The target is the hydrogenase maturation factor HypA from Planctomycetota.
Target sequence: MSIVEALIEQVEGEVARAGAAGKVTRLSLSIGRLSGVQPDSIRFAFELLSPGTLVENAALEIEEPPAVCVCAGCGARTELDDFCLECPSCGSRDISIQGGREMLLQTIDLDEE
Starting antibody Fv, heavy chain (HC) then light chain (LC), each numbered sequentially: VH: EVQLVQSGAEVKKPGASVKVSCKASGYDIALLSTYWVRQAPGQGLEWIGEIDPLFNYLNFNEKFKSRATLTVDTSTSTAYLELSSLRSEDTAVYYCARDRIRGYWGQGTLVTVSS VL: DIQMTQSPSSLSASVGDRVTITCKASQNVNFWLAWFQQKPGKAPKGLIRSASTLQSGVPSRFSGSGSGTDFTLTISSLQPEDFATYYCQQRNSYPYTFGQGTKVEIK

Modelled complex:
Amino acid sequence: MSIVEALIEQVEGEVARAGAAGKVTRLSLSIGRLSGVQPDSIRFAFELLSPGTLVENAALEIEEPPAVCVCAGCGARTELDDFCLECPSCGSRDISIQGGREMLLQTIDLDEE
Amino acid sequence: EVQLVQSGAEVKKPGASVKVSCKASGYDIALLSTYWVRQAPGQGLEWIGEIDPLFNYLNFNEKFKSRATLTVDTSTSTAYLELSSLRSEDTAVYYCARDRIRGYWGQGTLVTVSS
Amino acid sequence: DIQMTQSPSSLSASVGDRVTITCKASQNVNFWLAWFQQKPGKAPKGLIRSASTLQSGVPSRFSGSGSGTDFTLTISSLQPEDFATYYCQQRNSYPYTFGQGTKVEIK
Repeated sequence: MSIVEALIEQVEGEVARAGAAGKVTRLSLSIGRLSGVQPDSIRFAFELLSPGTLVENAALEIEEPPAVCVCAGCGARTELDDFCLECPSCGSRDISIQGGREMLLQTIDLDEE
Repeated sequence: EVQLVQSGAEVKKPGASVKVSCKASGYDIALLSTYWVRQAPGQGLEWIGEIDPLFNYLNFNEKFKSRATLTVDTSTSTAYLELSSLRSEDTAVYYCARDRIRGYWGQGTLVTVSS
Repeated sequence: DIQMTQSPSSLSASVGDRVTITCKASQNVNFWLAWFQQKPGKAPKGLIRSASTLQSGVPSRFSGSGSGTDFTLTISSLQPEDFATYYCQQRNSYPYTFGQGTKVEIK
């Protein structure tokens, strides 16, 4: 399943459930840096799929939250753009990786008619 | 203009494999998912699976997972379905389709499995 | 697998009639429901996605409604070109199963 196909279907469903009418002017997404998904890929597919839909002229805003490496060894909290196996600060393997994997539709803005 | 043109009809014996092609024009096949659906004669529609080259994932109906292979060759703009260990109940028209939003379909490929 | 059950299996109606086809899912599929039209010897054609969103180029006499488990396709004024078999499909979870189909015949 294409992520962008699912996005457009989710927007259509949410707008219908709310009983709303009108065109979508803005979509806000959160795409974590460890999701494996590049925002530019989402933009390219969106341009191909959005014509003729309620999101045709929507502004697509994408935030890219990092993951955080939390080290039990030294207590450091390090933002990550990529997966790690050990603490970037002290080399400990006693780490946890928090966040950075989300792929979320955050907001849908509609025009007022 | 977006088009999906499928390979011609095939006749196969039980136990053989078939590889159906789906040539895309009018868009970059690497950017969108391709779906495969089949229809046995006189029967309804059955979803086989999908391949998404852009996000690099692949999903199958579990019924076909051990026998089906989905690939995309971006240099030739062609998607492929390969189905192995064919049986007579695999006789069907096989369709490729682009995305669920714009909804373009190939013309179908009849695969007949008989001894 | 989510089973999709259509009703009726077939129907006959006159030009101008309002036709209603229902589709019931064995479990919640939210709004992830599509409708297709298929004429003999042709590939299926998408009519409706996301339960109620009309596909581009589909006449406004077609409409879809419902959510959860119960869905309806309505043709408000049947035309001769609407002779076809109609399928619903859930897209909530793999495998994306279809209903068994509803054959619509014009009297």
Every structure and every binding effect described here is a computer prediction; nothing was measured.

Q: The first design makes one substitution, LC Arg91Lys. Arg91 forms a salt bridge with the target's Glu9. What happens when a different positively charged residue takes its place?

A: The design ranks worse, so the starting antibody stays the current lead. The model gives no dependable position for Lys91. Charge alone does not explain the loss, since Lys keeps it, and the contacts offer no further reason.

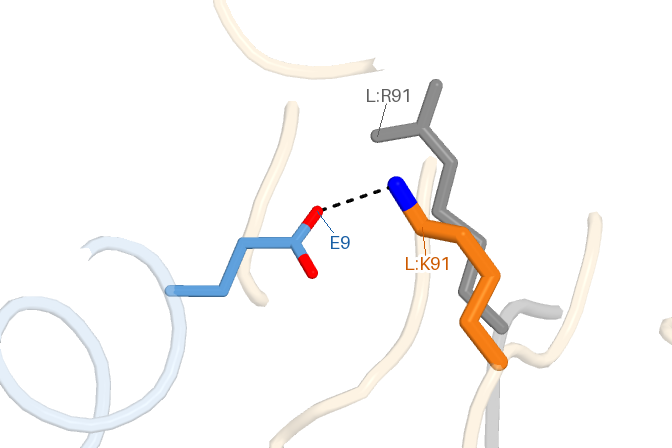
LC Arg91Lys, with the old side chain in gray, the new one in orange and the target's Glu9 in blue. Dashes in these pictures mark polar contacts in a single prediction; the discussion ignores those that don't recur across predictions.

Q: Next come two substitutions, HC Glu50Trp and LC Ser50Tyr. HC Glu50 only grazes the target's Met1, while LC Ser50 hydrogen-bonds to the target's Glu12. Can two large aromatic residues serve here?

A: This design is inferior by the score and is not carried forward. Neither new side chain is placed reliably. Both are much bulkier than what they replace, so crowding is a possible cause, but the pair cannot be separated.

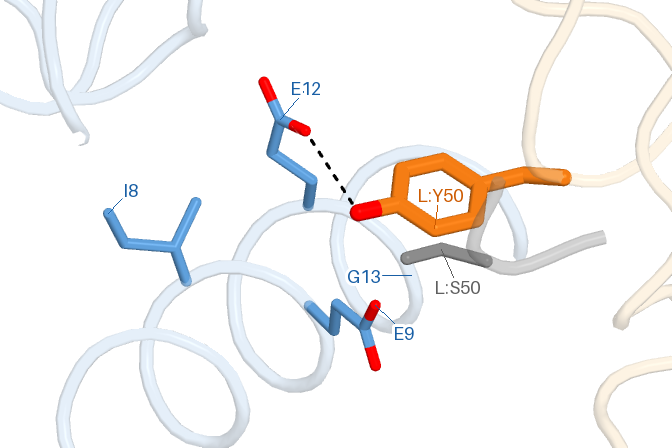
LC Ser50Tyr beside the target's Ile8, Glu9, Glu12 and Gly13.

Q: Consider HC Asp52Arg with HC Tyr57Phe. Asp52 rests against the target's Ser2, and Tyr57 against its Met1. How does the pair fare?

A: It is expected to reduce affinity strongly, and the current lead stands. The new contacts cannot be read with any confidence. Arg52 reverses a charge, whereas Phe57 only drops a hydroxyl, so Arg52 is the more drastic change, though this design alone cannot assign the blame.

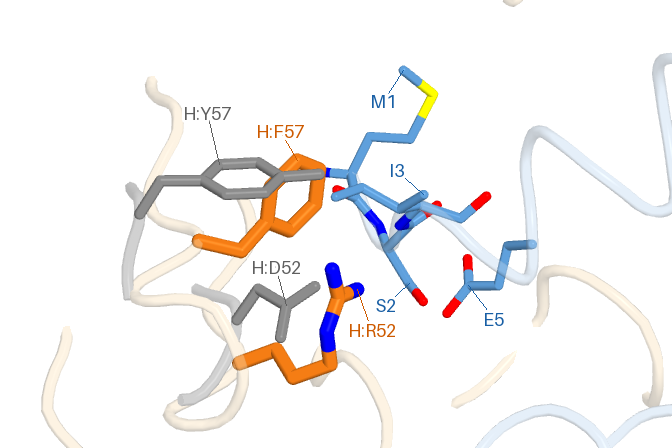
HC Asp52Arg and Tyr57Phe, laid onto the earlier design's pose, near the target's Met1, Ser2, Ile3 and Glu5.

Q: The same two positions now receive HC Asp52Asn and HC Tyr57Leu. The old residues touch the target's Ser2 and Met1, as before. Is a gentler change at 52 tolerated?

A: The design ranks worse than the current lead, which is kept. Again the model cannot settle the new side chains. Asn is close to Asp in size but uncharged, so the lost negative charge may matter; Leu57 could also contribute.

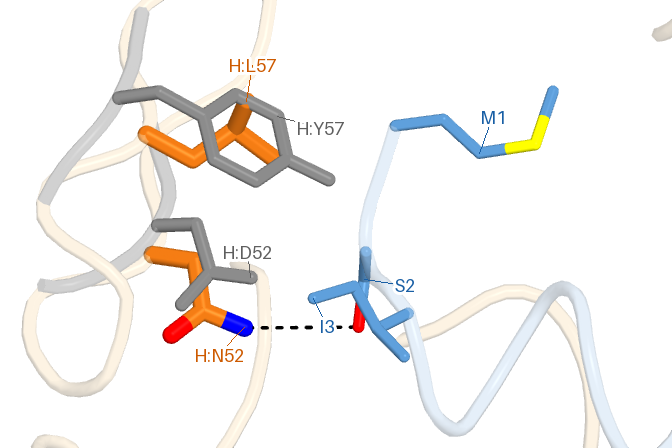
HC Tyr57Leu and Asp52Asn near the target's Met1, Ser2 and Ile3.

Q: Three substitutions arrive together: HC Tyr35His, HC Phe55Ile and LC Ser50Glu. Tyr35 contacts and hydrogen-bonds to the target's Glu5. Phe55 sits among the target's Ile3, Val4, Val37, Ser41 and Ile42. LC Ser50 hydrogen-bonds to the target's Glu12. What does the combination do?

A: By the score it is far inferior, and it is dropped. No new contact can be trusted. One likely problem is that LC Glu50 brings a negative charge towards the target's Glu12, also negative, but the three effects remain tangled.

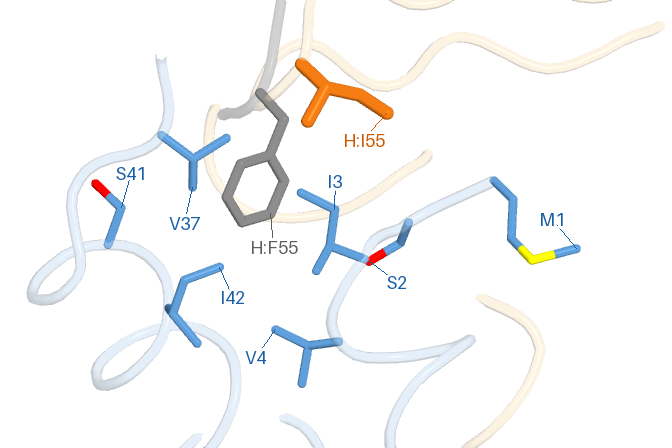
HC Phe55Ile near the target's Met1, Ser2, Ile3, Val4, Val37, Ser41 and Ile42.

Q: Now take HC Leu32Tyr and HC Arg100Pro. Leu32 lies against the target's Ala45, Leu48 and Leu49. Arg100 forms salt bridges with the target's Glu5 and Glu9, and its backbone hydrogen-bonds to Glu5. What follows from changing both?

A: A large predicted loss follows, leaving the current lead in place. The positions of both new residues are uncertain. Pro lacks the backbone hydrogen that other residues have, so the backbone bond to Glu5 may be lost; how much Tyr32 adds is unknown.

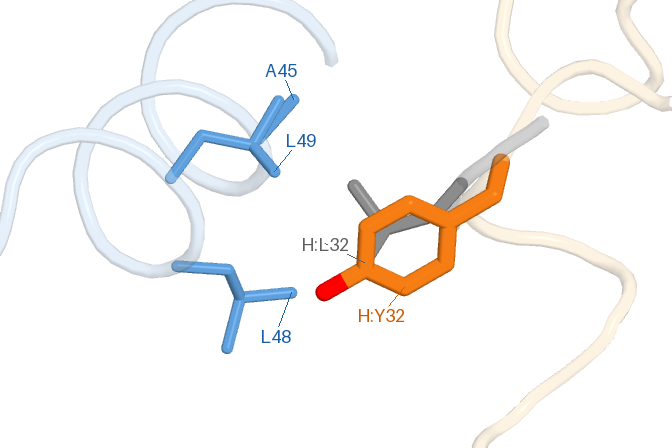
HC Leu32Tyr beside the target's Ala45, Leu48 and Leu49.

Q: HC Asp52Asn returns, this time with HC Phe55Leu. Asp52 touches the target's Ser2, and Phe55 fills the greasy patch of Ile3, Val4, Val37, Ser41 and Ile42. Can Leu, also hydrophobic, replace the ring?

A: The design ranks far worse and is set aside. Neither substitution yields a pose worth reading. Leu is smaller than Phe and has no aromatic ring, so it probably covers the patch less well, although Asn52 may share the cost.

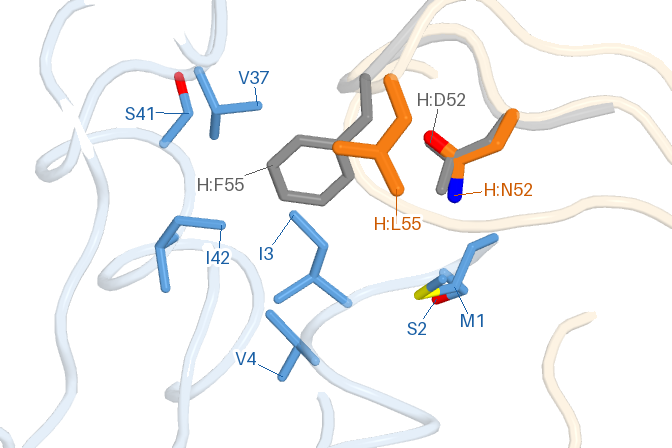
HC Phe55Leu and Asp52Asn near the target's Met1, Ser2, Ile3, Val4, Val37, Ser41 and Ile42.

Q: What does HC Asp52Arg do on its own? Asp52 still has its contact with the target's Ser2.

A: Alone, it is much inferior by the score, and the current lead is unchanged. So Arg52 is enough to account for the heavy loss when it was paired with Phe57. Its contacts are unresolved, but the result again fits a need for negative charge at 52.

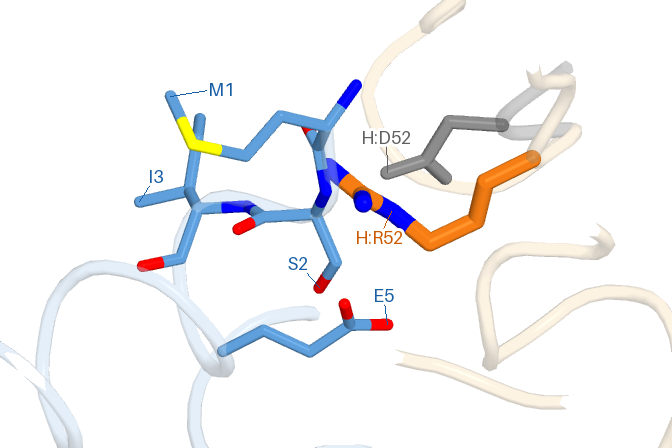
HC Asp52Arg, laid onto the earlier design's pose, near the target's Met1, Ser2, Ile3 and Glu5.

Q: And HC Tyr57Leu on its own, where Tyr57 leans on the target's Met1?

A: This one is level with the current lead, which is retained. Leu57 has only a faint contact with Met1, but LC Tyr94 now reaches Met1, while HC Arg102 loses the target's Leu49. The gain and the loss may roughly cancel. The result also points to Asn52 as the likelier burden in the earlier Asn52 and Leu57 pair.

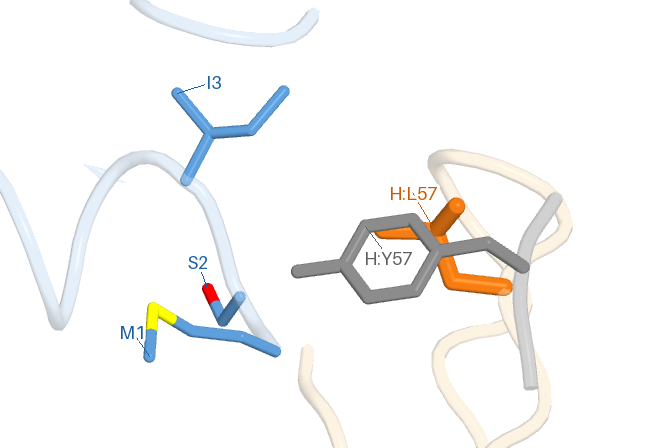
HC Tyr57Leu near the target's Met1, Ser2 and Ile3.

Q: A single substitution, HC Ile101Asp, comes next. Ile101 touches the target's Glu5, Ile8, Glu9 and Leu49. What would an acid do there?

A: It is expected to reduce affinity greatly, and it is not adopted. Asp101 has no reliable pose, but the probable reason is simple: a negative charge is put close to two target glutamates, Glu5 and Glu9.

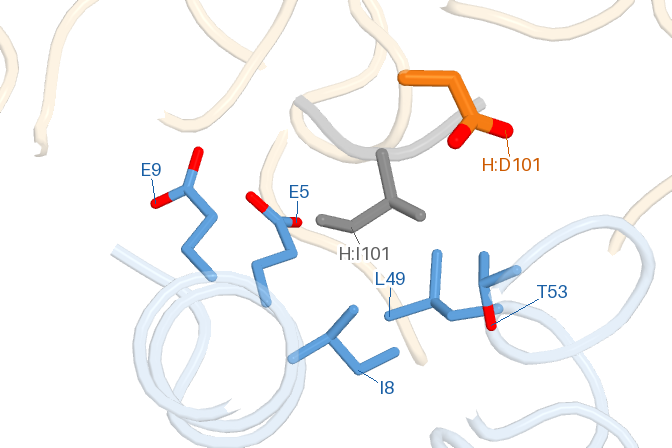
HC Ile101Asp near the target's Glu5, Ile8, Glu9, Leu49 and Thr53.

Q: HC Tyr57Leu is now joined by LC Ser50Tyr and LC Thr53Ala. HC Tyr57 touches the target's Met1; LC Ser50 hydrogen-bonds to the target's Glu12, which LC Thr53 also touches. Does the trio hold up?

A: No, it ranks worse, and the lead does not change. The new side chains are not confidently placed. Since Leu57 alone is neutral, suspicion falls on the light-chain pair, which gives up two small polar residues near Glu12, but neither can be singled out.

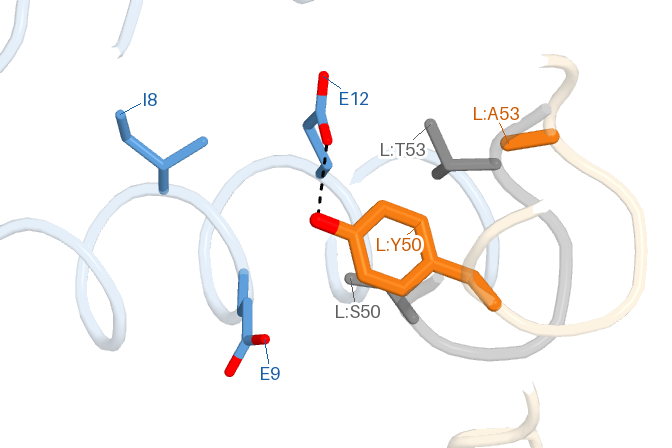
LC Ser50Tyr and Thr53Ala near the target's Ile8, Glu9 and Glu12.

Q: HC Leu31Asp is combined with HC Tyr57Phe. Leu31 lies on the target's Phe44 and Leu48, and Tyr57 on its Met1. What is the effect?

A: The pair is superior by the score and becomes the current lead. Asp31 and Phe57 keep the contacts of the residues they replace. Elsewhere, LC Phe31 gains the target's Gln10, LC Trp32 gains Ala6, and the LC Ser50 side chain bonds to the backbone of Glu9; HC Arg102 loses Leu49. Those light-chain gains may help, but neither substitution can claim the credit.

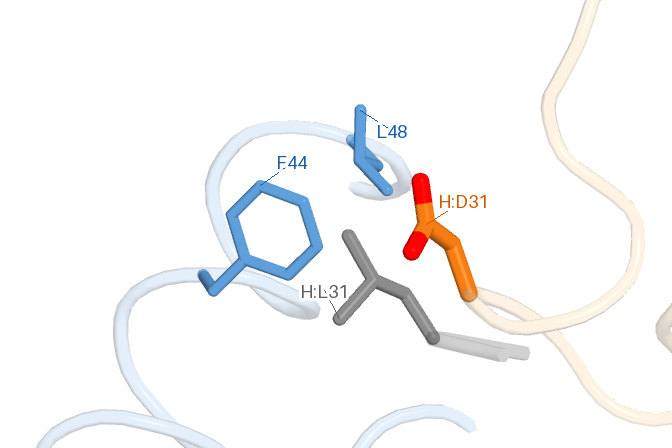
HC Leu31Asp beside the target's Phe44 and Leu48.

Q: On this new lead, HC Phe55Asn and HC Arg100Tyr are tried. Phe55 covers the target's Ile3, Val4, Val37, Ser41 and Ile42; Arg100 touches Glu5 and forms salt bridges with Glu5 and Glu9. What changes?

A: The design ranks far worse and is discarded. Asn55 keeps only a trace of contact with Ile3. Tyr100 touches Met1 and Glu5, with a backbone hydrogen bond to Glu5, and LC Arg91 gains Met1. HC Phe57 loses Met1, LC Trp32 loses Ala6, and LC Ser50 loses its bond to the Glu9 backbone. A small polar side chain is probably a poor cover for a hydrophobic patch.

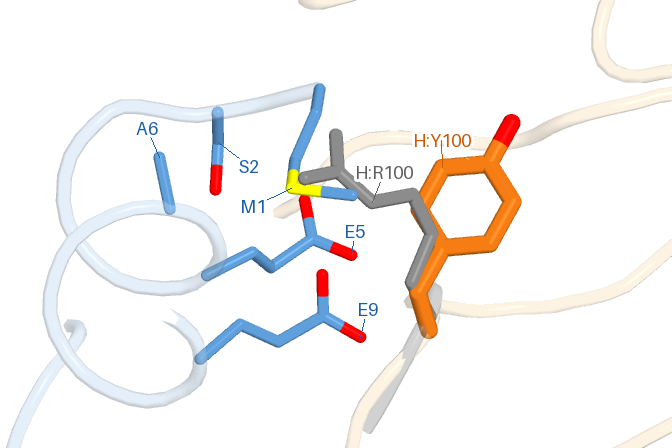
HC Arg100Tyr near the target's Met1, Ser2, Glu5, Ala6 and Glu9.

Q: HC Arg100Tyr reappears with HC Ser33Asn and LC Arg91Lys. Ser33 hydrogen-bonds to the target's Glu5, Arg100 forms salt bridges with Glu5 and Glu9, and LC Arg91 forms one with Glu9. Do the three work together?

A: They are expected to enhance affinity, and this design takes over as the current lead. Asn33 keeps the bond to Glu5. Tyr100 touches Met1 and Glu5 and adds a backbone bond to Glu5. LC Lys91 keeps the salt bridge and reaches Met1. LC Trp32 also gains Met1, LC Tyr96 bonds to the Met1 backbone, and LC Ser50 now bonds to Glu9 itself rather than to its backbone. HC Asp99 loses Glu5, and LC Tyr94 loses its packing against Met1. Fuller cover of hydrophobic Met1 may be the benefit, shared among the three.

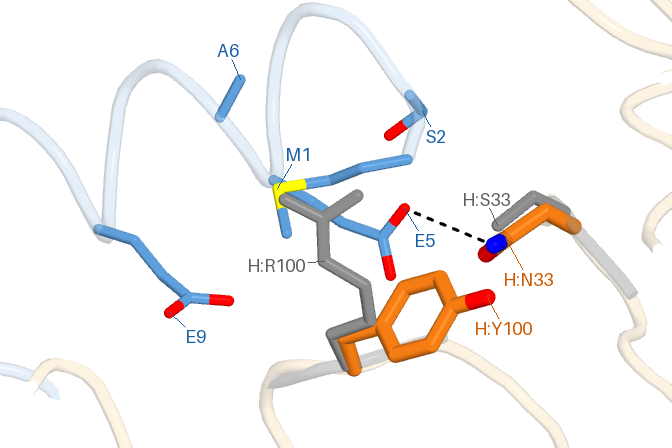
HC Arg100Tyr and Ser33Asn near the target's Met1, Ser2, Glu5, Ala6 and Glu9.

Q: Three more heavy-chain substitutions follow: Leu54Phe, Phe57Leu and Tyr100Trp. Leu54 touches the target's Ser41, Phe44 and Ala45; Phe57 touches Ser2; Tyr100 contacts Met1 and Glu5 and has its backbone bond to Glu5. Does reshuffling the hydrophobic residues pay?

A: It is far inferior by the score, so the lead is kept. None of the three is placed with confidence. Phe54 and Trp100 are both larger than their predecessors and may not fit, but the design does not show which substitution costs most.

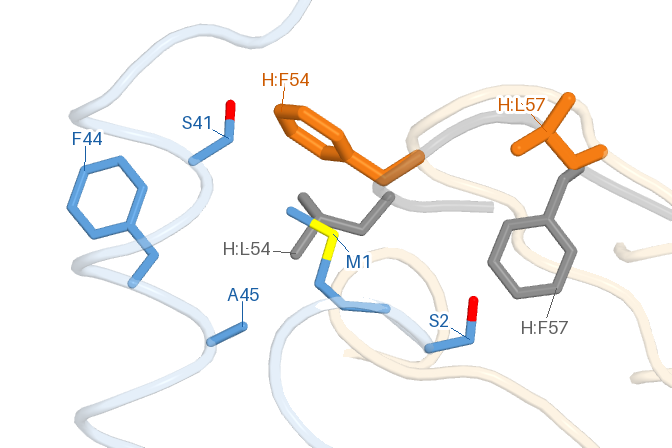
HC Leu54Phe and Phe57Leu near the target's Met1, Ser2, Ser41, Phe44 and Ala45.

Q: Last, HC Pro53Leu. Pro53 has no steady contact with the target. Can such a position matter?

A: The design ranks better and replaces the lead. Leu53 has no steady contact either; the one gain is a hydrogen bond from the LC Ser50 backbone to the target's Glu9. The contacts do not explain how a distant substitution would bring that about.

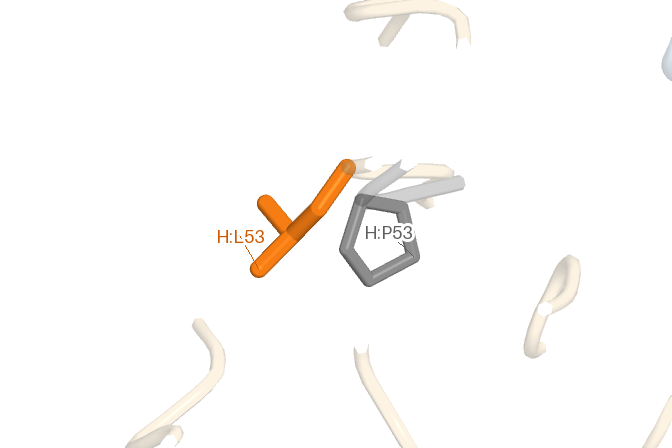
HC Pro53Leu, with no target residue close enough to be drawn.

This last design is the overall best, and it ranks far better than the start. It carries HC Leu31Asp, Ser33Asn, Pro53Leu, Tyr57Phe and Arg100Tyr, with LC Arg91Lys.
Final design, HC then LC: VH: EVQLVQSGAEVKKPGASVKVSCKASGYDIADLNTYWVRQAPGQGLEWIGEIDLLFNFLNFNEKFKSRATLTVDTSTSTAYLELSSLRSEDTAVYYCARDYIRGYWGQGTLVTVSS VL: DIQMTQSPSSLSASVGDRVTITCKASQNVNFWLAWFQQKPGKAPKGLIRSASTLQSGVPSRFSGSGSGTDFTLTISSLQPEDFATYYCQQKNSYPYTFGQGTKVEIK

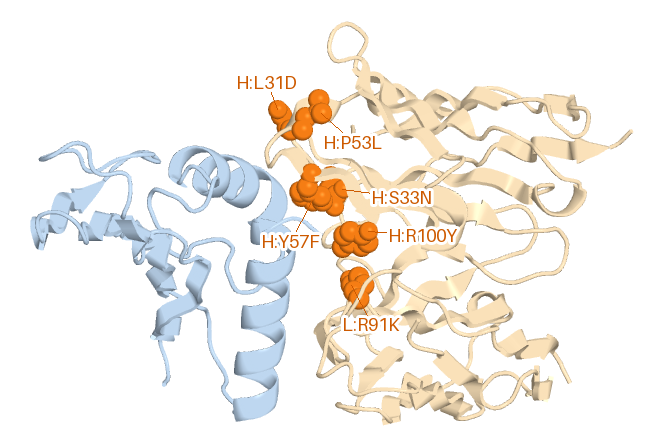
The whole final complex, with the target pale blue, the binder pale orange and the side chains that differ from the start as orange spheres.

What does this target want from a binder? The predictions favor a hydrophobic heavy-chain surface. Phe55 covers Ile3, Val4, Val37 and Ile42, and all three designs that replace it, with Ile, Leu or Asn, fall far behind, though always alongside other substitutions. Leu54 and Leu32 cover the neighboring patch around Phe44, Ala45, Leu48 and Leu49; larger aromatics there appear only in losing combinations. Ile101 should stay uncharged, since Asp alone is very costly beside Glu5 and Glu9.

Other heavy-chain positions have their own needs. Position 52 favors Asp: Arg alone is very costly, and Asn appears only in losing pairs. The contacts do not explain this, as Asp52 lies near the like-charged Glu5. Position 57 is forgiving, with Leu neutral alone and Phe part of a winning pair. Position 31 accepts Asp, position 33 suits a small polar residue that bonds to Glu5, and position 100 accepts Tyr, while Pro and Trp occur only in losing designs.

The light chain faces the target's acids. Arg49 pairs with Glu12, and position 91 needs a positive charge for Glu9, with Lys inferior in the starting design but acceptable in the later trio. Position 50 favors small, polar Ser; Tyr and Glu there appear only in losing combinations. Trp32, Tyr94 and Tyr96 help to hold Met1. Above all, the predictions advise against adding negative charge near Glu5, Glu9 and Glu12, or shrinking the side chain at HC 55.